The target is a protein from Actinomycetes that contains a type IV restriction endonuclease Mrr domain. Its binding site is an alanine-rich helix near the amino terminus, together with neighbouring loops and strands. The binder is a nanobody of 123 residues.

Target sequence: MTESEVVAAFAAWLERDGWTIGPGPDRHLDLYATRADDRLHAEAKGATQDKGIDADILWGQILRRMGEFGMPGARYAVVVPDTVKWHALRVPAKVRTLLGIEVYLVAADGSVARADA

Starting nanobody: EVKLVESGGGLVQPGGSLRLSCAASGGTGIVILTGWYRQTPGKQRDLVADITTLGGTEYGDSVKGRFTISRDNTKNTVYLQMNSLKPEDTAVYYCARRELVRIDGSLYSIDYWGQGTQVTVSS

The predicted pose of the binder on its target:
């Protein structure tokens, strides 16, 4: 699953849930979406030959995009294929929770689910 | 830019079937959704069905179980199979496609619409 396919599936899932996709505060961000007062900042990664490196790069990318961290309504997410789940979840659940970074999984059929710890 | 060409509309008796086609050409963005909306005079345009590039579908409540949306990626075409047609299905059916497009570094969600095809269900 390519990064573009992950982005497309996540974008469809967001818009079906009432989110509006548009320009964000950081042009390097893969996706920025708004719904009411919520502002979602998302980085996506496809699966390549080395899913561990893919996941590590993804985490570095989202951390570098967290310029609104701590502001009301700011939300952060990383999005990967479900085949990358365990590599993405190597970041401990307590750390992910403390930083407020949500993890989303894209299945082969394009369905999107939030990863639980 | 993106061109959507609808076909397959027409007049059909109640209980009949029609198959709509939407052929897409052009576009430089990431396709999010392709689907069908319908509008009757004096009413809002309603979702009939949409489909993602990976095959995820959504249907309007009034057409579930009777209509099926599908995609042929090799022909860049989306189909709507309409079975068990009722007079209340009479409407203009529009193909719609939503893309993510990057313009000057910013990502936008952009809607493209076809010209519409009339479906009339009448005895």
């Amino acid at each position: 699953m390519t990064e573009s396919e992950v982005v497309a599936a996540f974008a469809a899932w967001l818009e079906r849930d009432g989110w509006t996709i548009g320009p964000g505060p950081d042009r390097h961000l893969d996706l920025y979406a708004t719904r009411a007062d919520d502002r979602l900042h998302a980085e996506a990664k496809g699966a390549t030959q080395d899913k561990g490196i893919d996941a590590d790069i993804l985490w570095g990318q989202i951390l570098r995009r967290m310029g609104e961290f701590g502001m009301p309504g700011a939300r952060y997410a990383v999005v990967v294929p479900d085949t990358v789940k365990w590599h993405a979840l190597r970041v401990p659940a307590k750390v992910r929770t403390l930083l407020g970074i949500e993890v989303y999984l894209v299945a082969a059929d394009g369905s999107v689910a939030r990863a639980d710890a | 830019e993106v061109k959507l060409v609808e076909s397959g509309g027409g007049l059909v008796q109640p209980g009949g079937s029609l198959r709509l086609s939407c052929a897409a050409s052009g576009g430089t963005g990431i396709v999010i959704l392709t689907g069908w909306y319908r509008q009757t005079p004096g009413k809002q345009r309603d979702l009939v069905a949409d489909i993602t590039t990976l095959g995820g579908t959504e249907y309007g409540d009034s057409v579930k179980g009777r209509f099926t949306i599908s995609r042929d990626n090799t022909k860049n075409t989306v189909y709507l199979q309409m079975n068990s047609l009722k007079p209340e299905d009479t409407a203009v059916y529009y193909c719609a496609r939503r893309e993510l497009v990057r313009i000057d570094g910013s990502l936008y969600s952009i809607d493209y619409w076809g010209q519409g095809t009339q479906v009339t269900v009448s005895s």

All structures and all effects on binding are computed, not measured. Residues are numbered sequentially along each chain, not by an antibody scheme.

At the start, all three binding loops of the nanobody take part. Ile30, Ile32 and Leu33 of CDR1 cover the helix alanines, and Asp50 and Glu58 of CDR2 form salt bridges with target Arg16. In CDR3, Arg98 and Ser109 engage target Glu15, while Leu100 rests on target Ile21. Each mutant is made from the best design so far, called the parent, and compared with it.

The first mutant changes glycine 55 to tyrosine in CDR2, which does essentially nothing to predicted binding. Gly55 only grazes target Asp109, and the tyrosine finds no lasting partner. Ile30 gains contact with target Ser4, while Leu33 leaves target Ala12 and the Gly56 backbone loses its hydrogen bond to target Arg16. These shifts may cancel, and the parent stays.

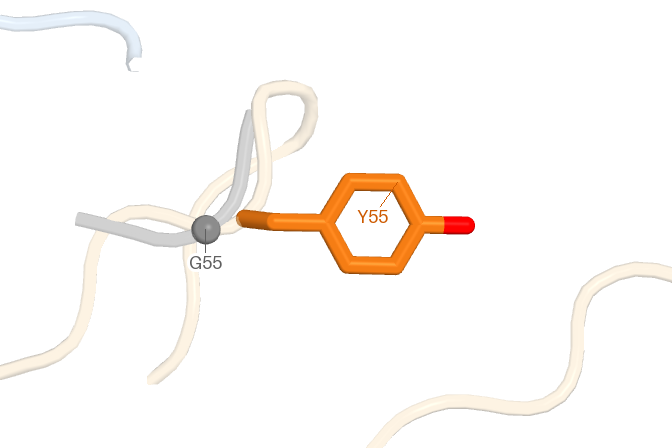
Glycine 55 to tyrosine, with no target residue near enough to draw; close-ups show the old side chain in gray, the new in orange and target residues in blue. Throughout, dashed lines are the polar contacts of just the one model drawn; some don't hold up in repeat predictions, and the text doesn't count them.

Next, glutamate 58 to phenylalanine in CDR2 is paired with leucine 107 to tyrosine in CDR3. The predicted result is a neutral change. Position 58 gives up its salt bridge and packing with target Arg16, whereas position 107, previously in glancing contact, settles against target Asp30. A gain may offset a loss, or both may be small. Neither mutation is kept.

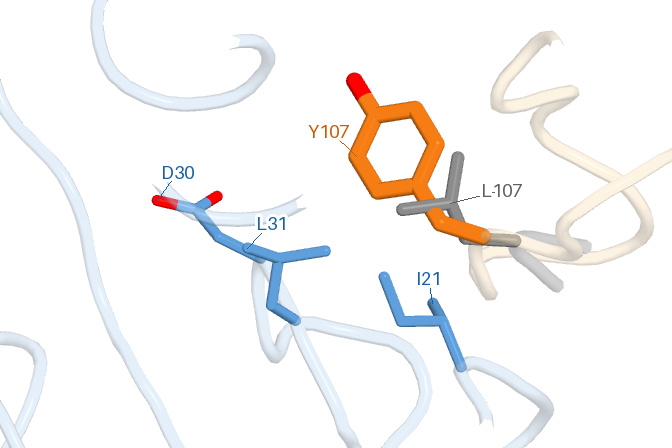
Leucine 107 to tyrosine, with target Ile21, Asp30 and Leu31.

Changing leucine 100 to tyrosine in CDR3 is predicted to reduce affinity sharply. Leu100 lies against target Ile21, but with tyrosine the nanobody can no longer be placed reliably on the target. A likely reason is that this hydrophobic spot cannot accept a long, rigid ring with a polar tip.

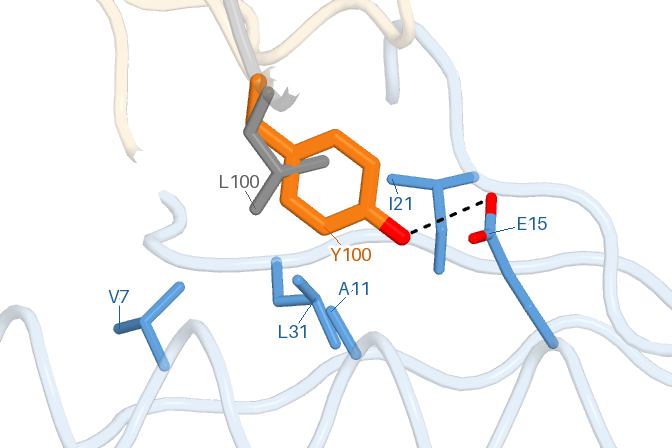
Leucine 100 to tyrosine, with target Val7, Ala11, Glu15, Ile21 and Leu31.

Carrying isoleucine 51 to aspartate in CDR2, the binder is expected to attach less firmly. A marginal contact with target Arg16 disappears, as does the Gly56 hydrogen bond to that residue, although the first mutant loses the same bond without penalty. This isoleucine usually faces the core of a nanobody, so a charge here may unsettle the base of the loop.

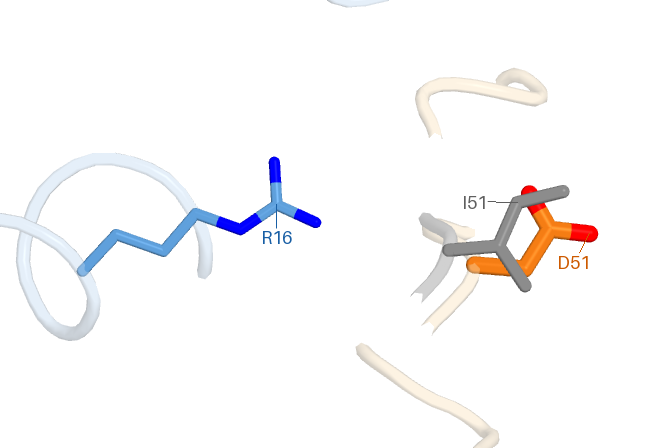
Isoleucine 51 to aspartate, with target Arg16.

Mutating leucine 54 to histidine in CDR2 leaves predicted binding about where it was. Leucine sits on target Gly110, and histidine also reaches target Glu5, Ala9 and Asp109, while Arg98 loses its packing against target Glu15. Touching more residues does not in itself make a better design, and the leucine stays.

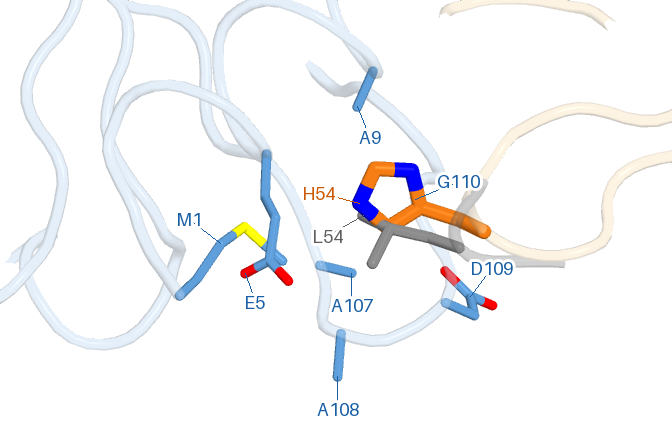
Leucine 54 to histidine, with target residues including Glu5, Ala9, Asp109 and Gly110.

For tyrosine 108 to asparagine in CDR3, the prediction is an improvement. The tyrosine ring lies on target Pro23, whereas asparagine only brushes the target loop from Ile21 to Pro23. Neighbouring Ser109, however, gains a hydrogen bond between its backbone and that of target Ile21, and Leu54 reaches target Asp109. Removing the ring may let the two main chains approach each other. This mutant becomes the parent.

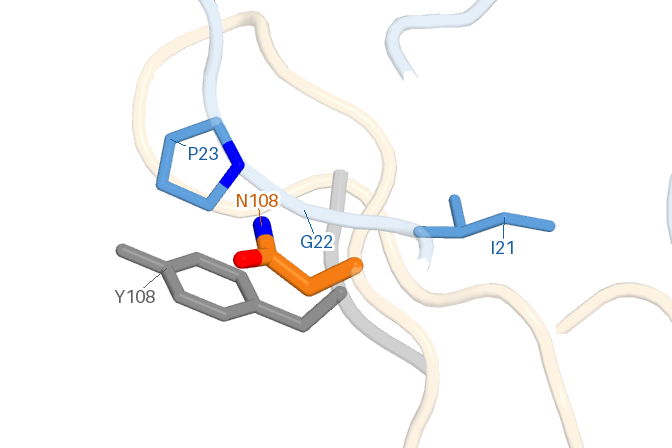
Tyrosine 108 to asparagine, with target Ile21, Gly22 and Pro23.

Together, isoleucine 30 to tyrosine and leucine 54 to tyrosine greatly reduce computed affinity. In the parent, Ile30 covers target Ala8, and Leu54 covers target Asp109 and Gly110. The mutant has no dependable binding arrangement. Large rings may crowd these close approaches, but either mutation could be responsible.

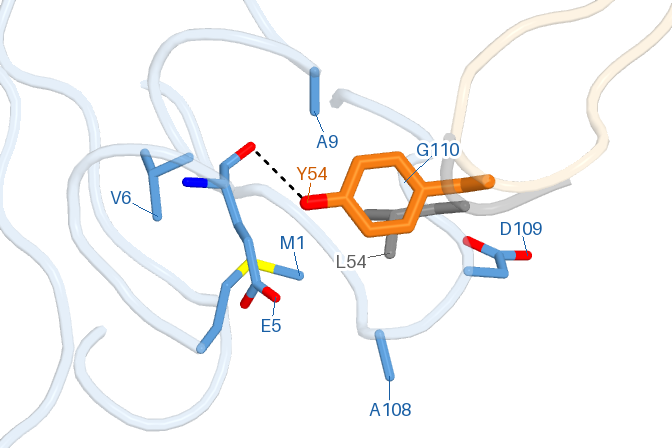
Leucine 54 to tyrosine, with target residues including Met1, Glu5, Asp109 and Gly110.

With threonine 57 to tryptophan in CDR2 and serine 109 to tryptophan in CDR3, the binder is predicted to hold far less firmly. No convincing complex emerges. Thr57 merely skims target Arg16, but Ser109 hydrogen bonds to target Glu15 and to the backbone of target Ile21. Replacing this small, closely held serine is the more plausible cause, although the pair does not isolate it.

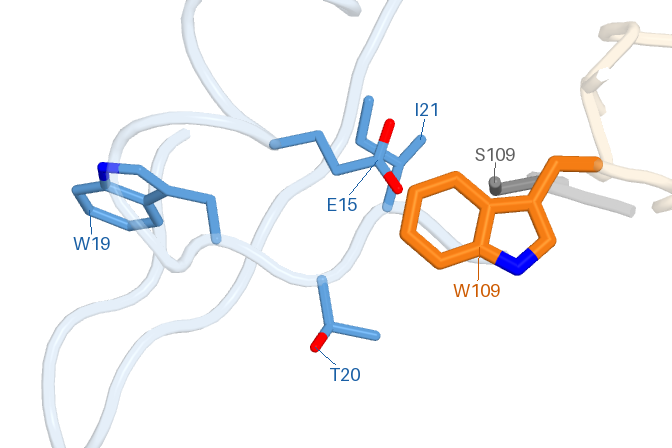
Serine 109 to tryptophan, with target Glu15, Trp19, Thr20 and Ile21.

The effect of threonine 52 to leucine, in CDR2, is to improve predicted binding. Threonine hardly reaches target Ala12 and Arg16, whereas the longer, nonpolar leucine packs against the arginine. Ile30 gains target Ser4, and Leu54 trades target Asp109 for target Met1 and Glu5. The Leu33 contact with target Ala12 and the Gly56 bond to target Arg16 are lost. Leucine may fill a gap beside the helix and reseat the loops. It joins Asn108 in the parent.

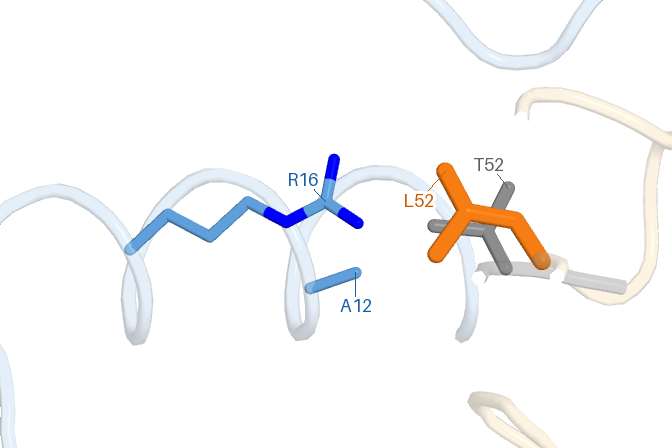
Threonine 52 to leucine, with target Ala12 and Arg16.

Leucine 107 to histidine, combined with serine 109 to tyrosine, is a large predicted setback. In the parent, Leu107 meets target Leu31 and Ser109 bonds to target Glu15, but the mutant's position on the target is uncertain. An aromatic residue at 109 again accompanies a severe loss, which suggests limited room, although the more polar histidine at 107 may contribute.

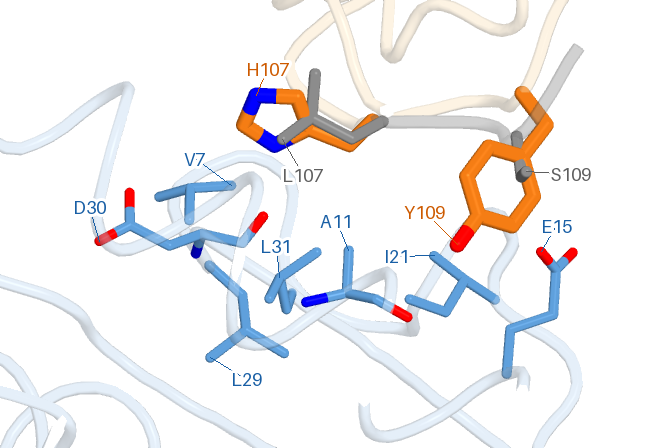
Leucine 107 to histidine and serine 109 to tyrosine, with target residues including Glu15, Ile21, Asp30 and Leu31.

Isoleucine 32 to leucine in CDR1 is modelled as an affinity-reducing change. Isoleucine covers target Ala11 and Ala12, while leucine shifts to target Ala8 and Ala11. The two side chains are isomers, so the difference probably lies in shape: branching next to the backbone may suit this flat alanine surface better.

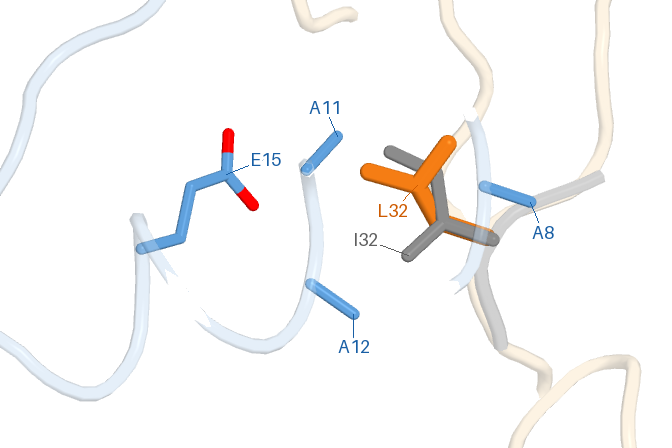
Isoleucine 32 to leucine, with target Ala8, Ala11, Ala12 and Glu15.

Carrying aspartate 50 to asparagine, the binder is expected to attach about as firmly as the parent. The neutral amide loses the salt bridge to target Arg16, and Leu52 also leaves that residue, while Thr53 gains target Ala8. An exposed salt bridge may be worth little because water competes for both charges. The parent keeps its aspartate.

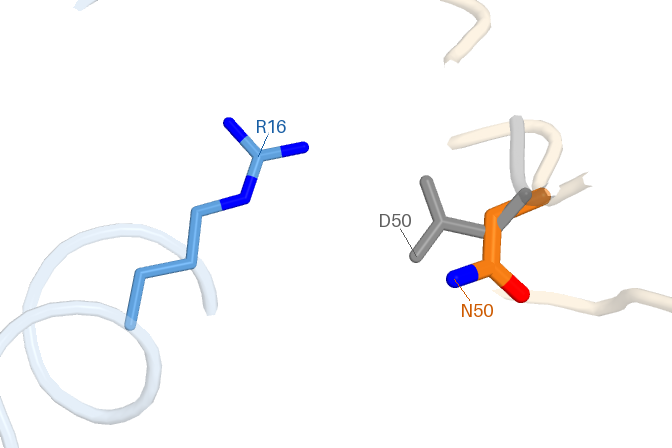
Aspartate 50 to asparagine, with target Arg16.

Glutamate 99 to methionine and aspartate 111 to alanine, made together in CDR3, improve predicted binding. Neither position has a stable target contact before or after, so direct contacts do not explain the result. Elsewhere, Leu52 gains target Gly110 and Leu54 regains target Asp109. Removing two negative charges may ease repulsion from an acidic target or alter the loop's conformation. Both mutations pass into the parent, with their separate contributions unknown.

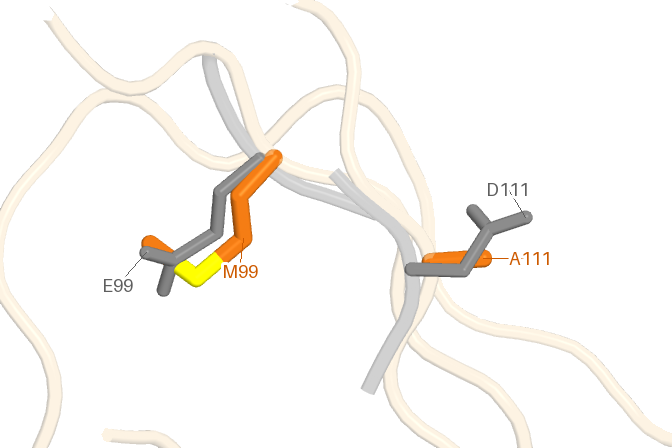
Glutamate 99 to methionine and aspartate 111 to alanine, with no target residue near enough to draw.

For isoleucine 32 to leucine with glycine 56 to proline, the computed outcome is a setback. Leu32 again exchanges target Ala12 for Ala8. In this parent, Gly56 makes a main-chain hydrogen bond with target Asp109; proline, which has no amide hydrogen, instead packs against target Asp109 and Gly110. Among other shifts, Leu100 loses target Val7. Since Leu32 is unfavorable alone, the proline need not be at fault.

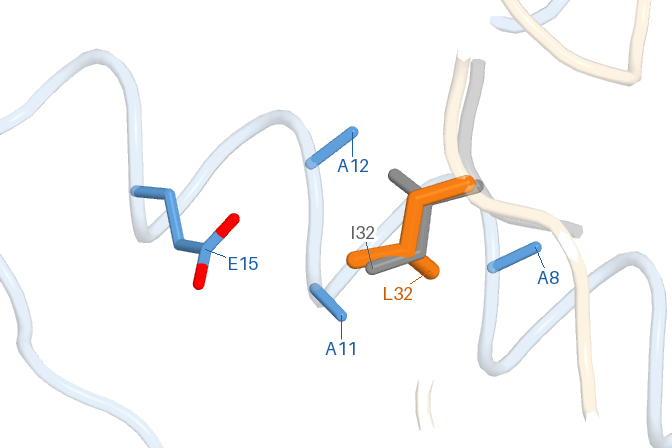
Isoleucine 32 to leucine in the double mutant, with target Ala8, Ala11, Ala12 and Glu15.

Leucine 100 to isoleucine lowers predicted affinity by a wide margin. Leu100 now nestles among target Val7, Ala11 and Leu31. Isoleucine keeps only the alanine and turns to target Ile21, while Leu52 and Leu54 lose target Gly110 and Asp109, respectively. Taken with the tyrosine mutant, this suggests a pocket that selects for leucine's shape as well as its hydrophobicity.

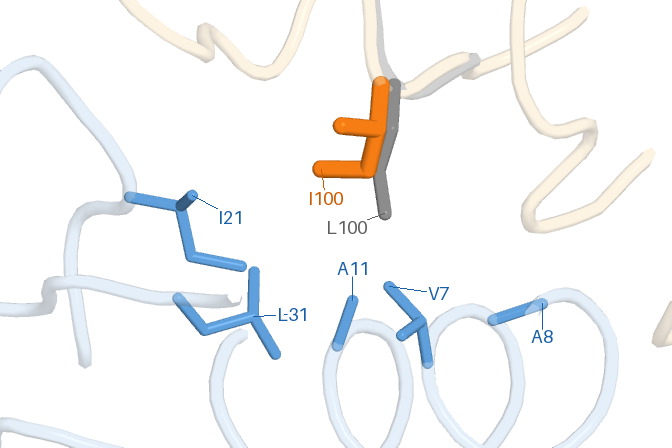
Leucine 100 to isoleucine, with target Val7, Ala8, Ala11, Ile21 and Leu31.

With leucine 54 to methionine and glycine 56 to proline, the binder is predicted to attach less firmly. Methionine keeps most of leucine's partners but exchanges target Asp109 for Ala108. Proline again forfeits the backbone bond to target Asp109, and Leu52 moves from target Gly110 to Ala12. Both proline mutants fare worse, as might follow from a constrained CDR2 turn, but neither tests proline alone.

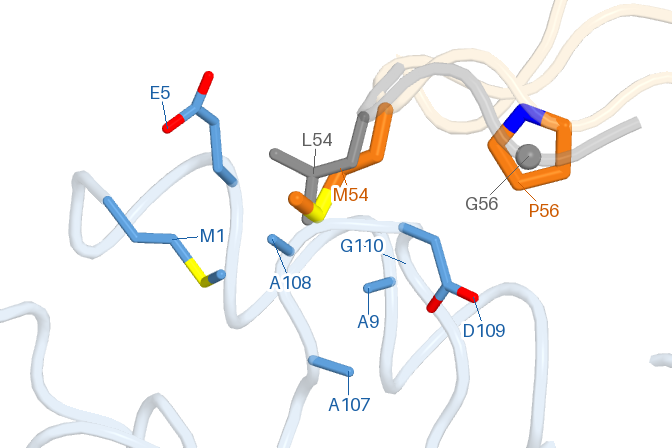
Leucine 54 to methionine and glycine 56 to proline, with target residues including Met1, Glu5, Ala108, Asp109 and Gly110.

The best design carries threonine 52 to leucine, glutamate 99 to methionine, tyrosine 108 to asparagine and aspartate 111 to alanine. It is predicted to bind far better than the starting nanobody, and its interface is modelled with confidence.

Final nanobody: EVKLVESGGGLVQPGGSLRLSCAASGGTGIVILTGWYRQTPGKQRDLVADILTLGGTEYGDSVKGRFTISRDNTKNTVYLQMNSLKPEDTAVYYCARRMLVRIDGSLNSIAYWGQGTQVTVSS

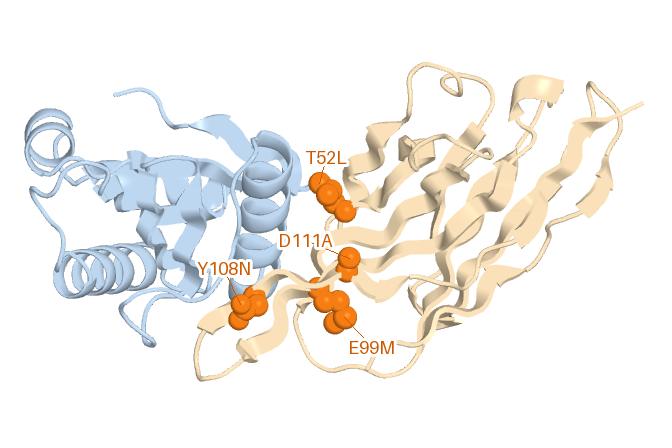
The whole final complex, with the target in pale blue, the binder in pale orange and the side chains that differ from the start as orange spheres.

Against this target, the predictions favor aliphatic side chains of the proper shape. Ile30 and Ile32 cover the helix alanines, Leu100 fits among target Val7, Ala11 and Leu31, and Leu52 and Leu54 meet the target loop around Gly110. Small residues appear to suit places where the backbones approach, as with Gly56 and Ser109, and asparagine is preferred to tyrosine at 108.

Polar contacts complete the interface. Arg98 and Ser109 hold target Glu15, and Asp50 and Glu58 pair with target Arg16, although mutants lacking either bridge to the arginine fare about as well as their parents. Away from the contact surface, the predictions favor uncharged residues at 99 and 111, taken as a pair. They argue against a negative charge at 51, tyrosine at 100, and exchanging leucine and isoleucine at 32 or 100. On the weaker evidence of double mutants, they also discourage aromatic residues at 109, tyrosines at both 30 and 54, and proline at 56.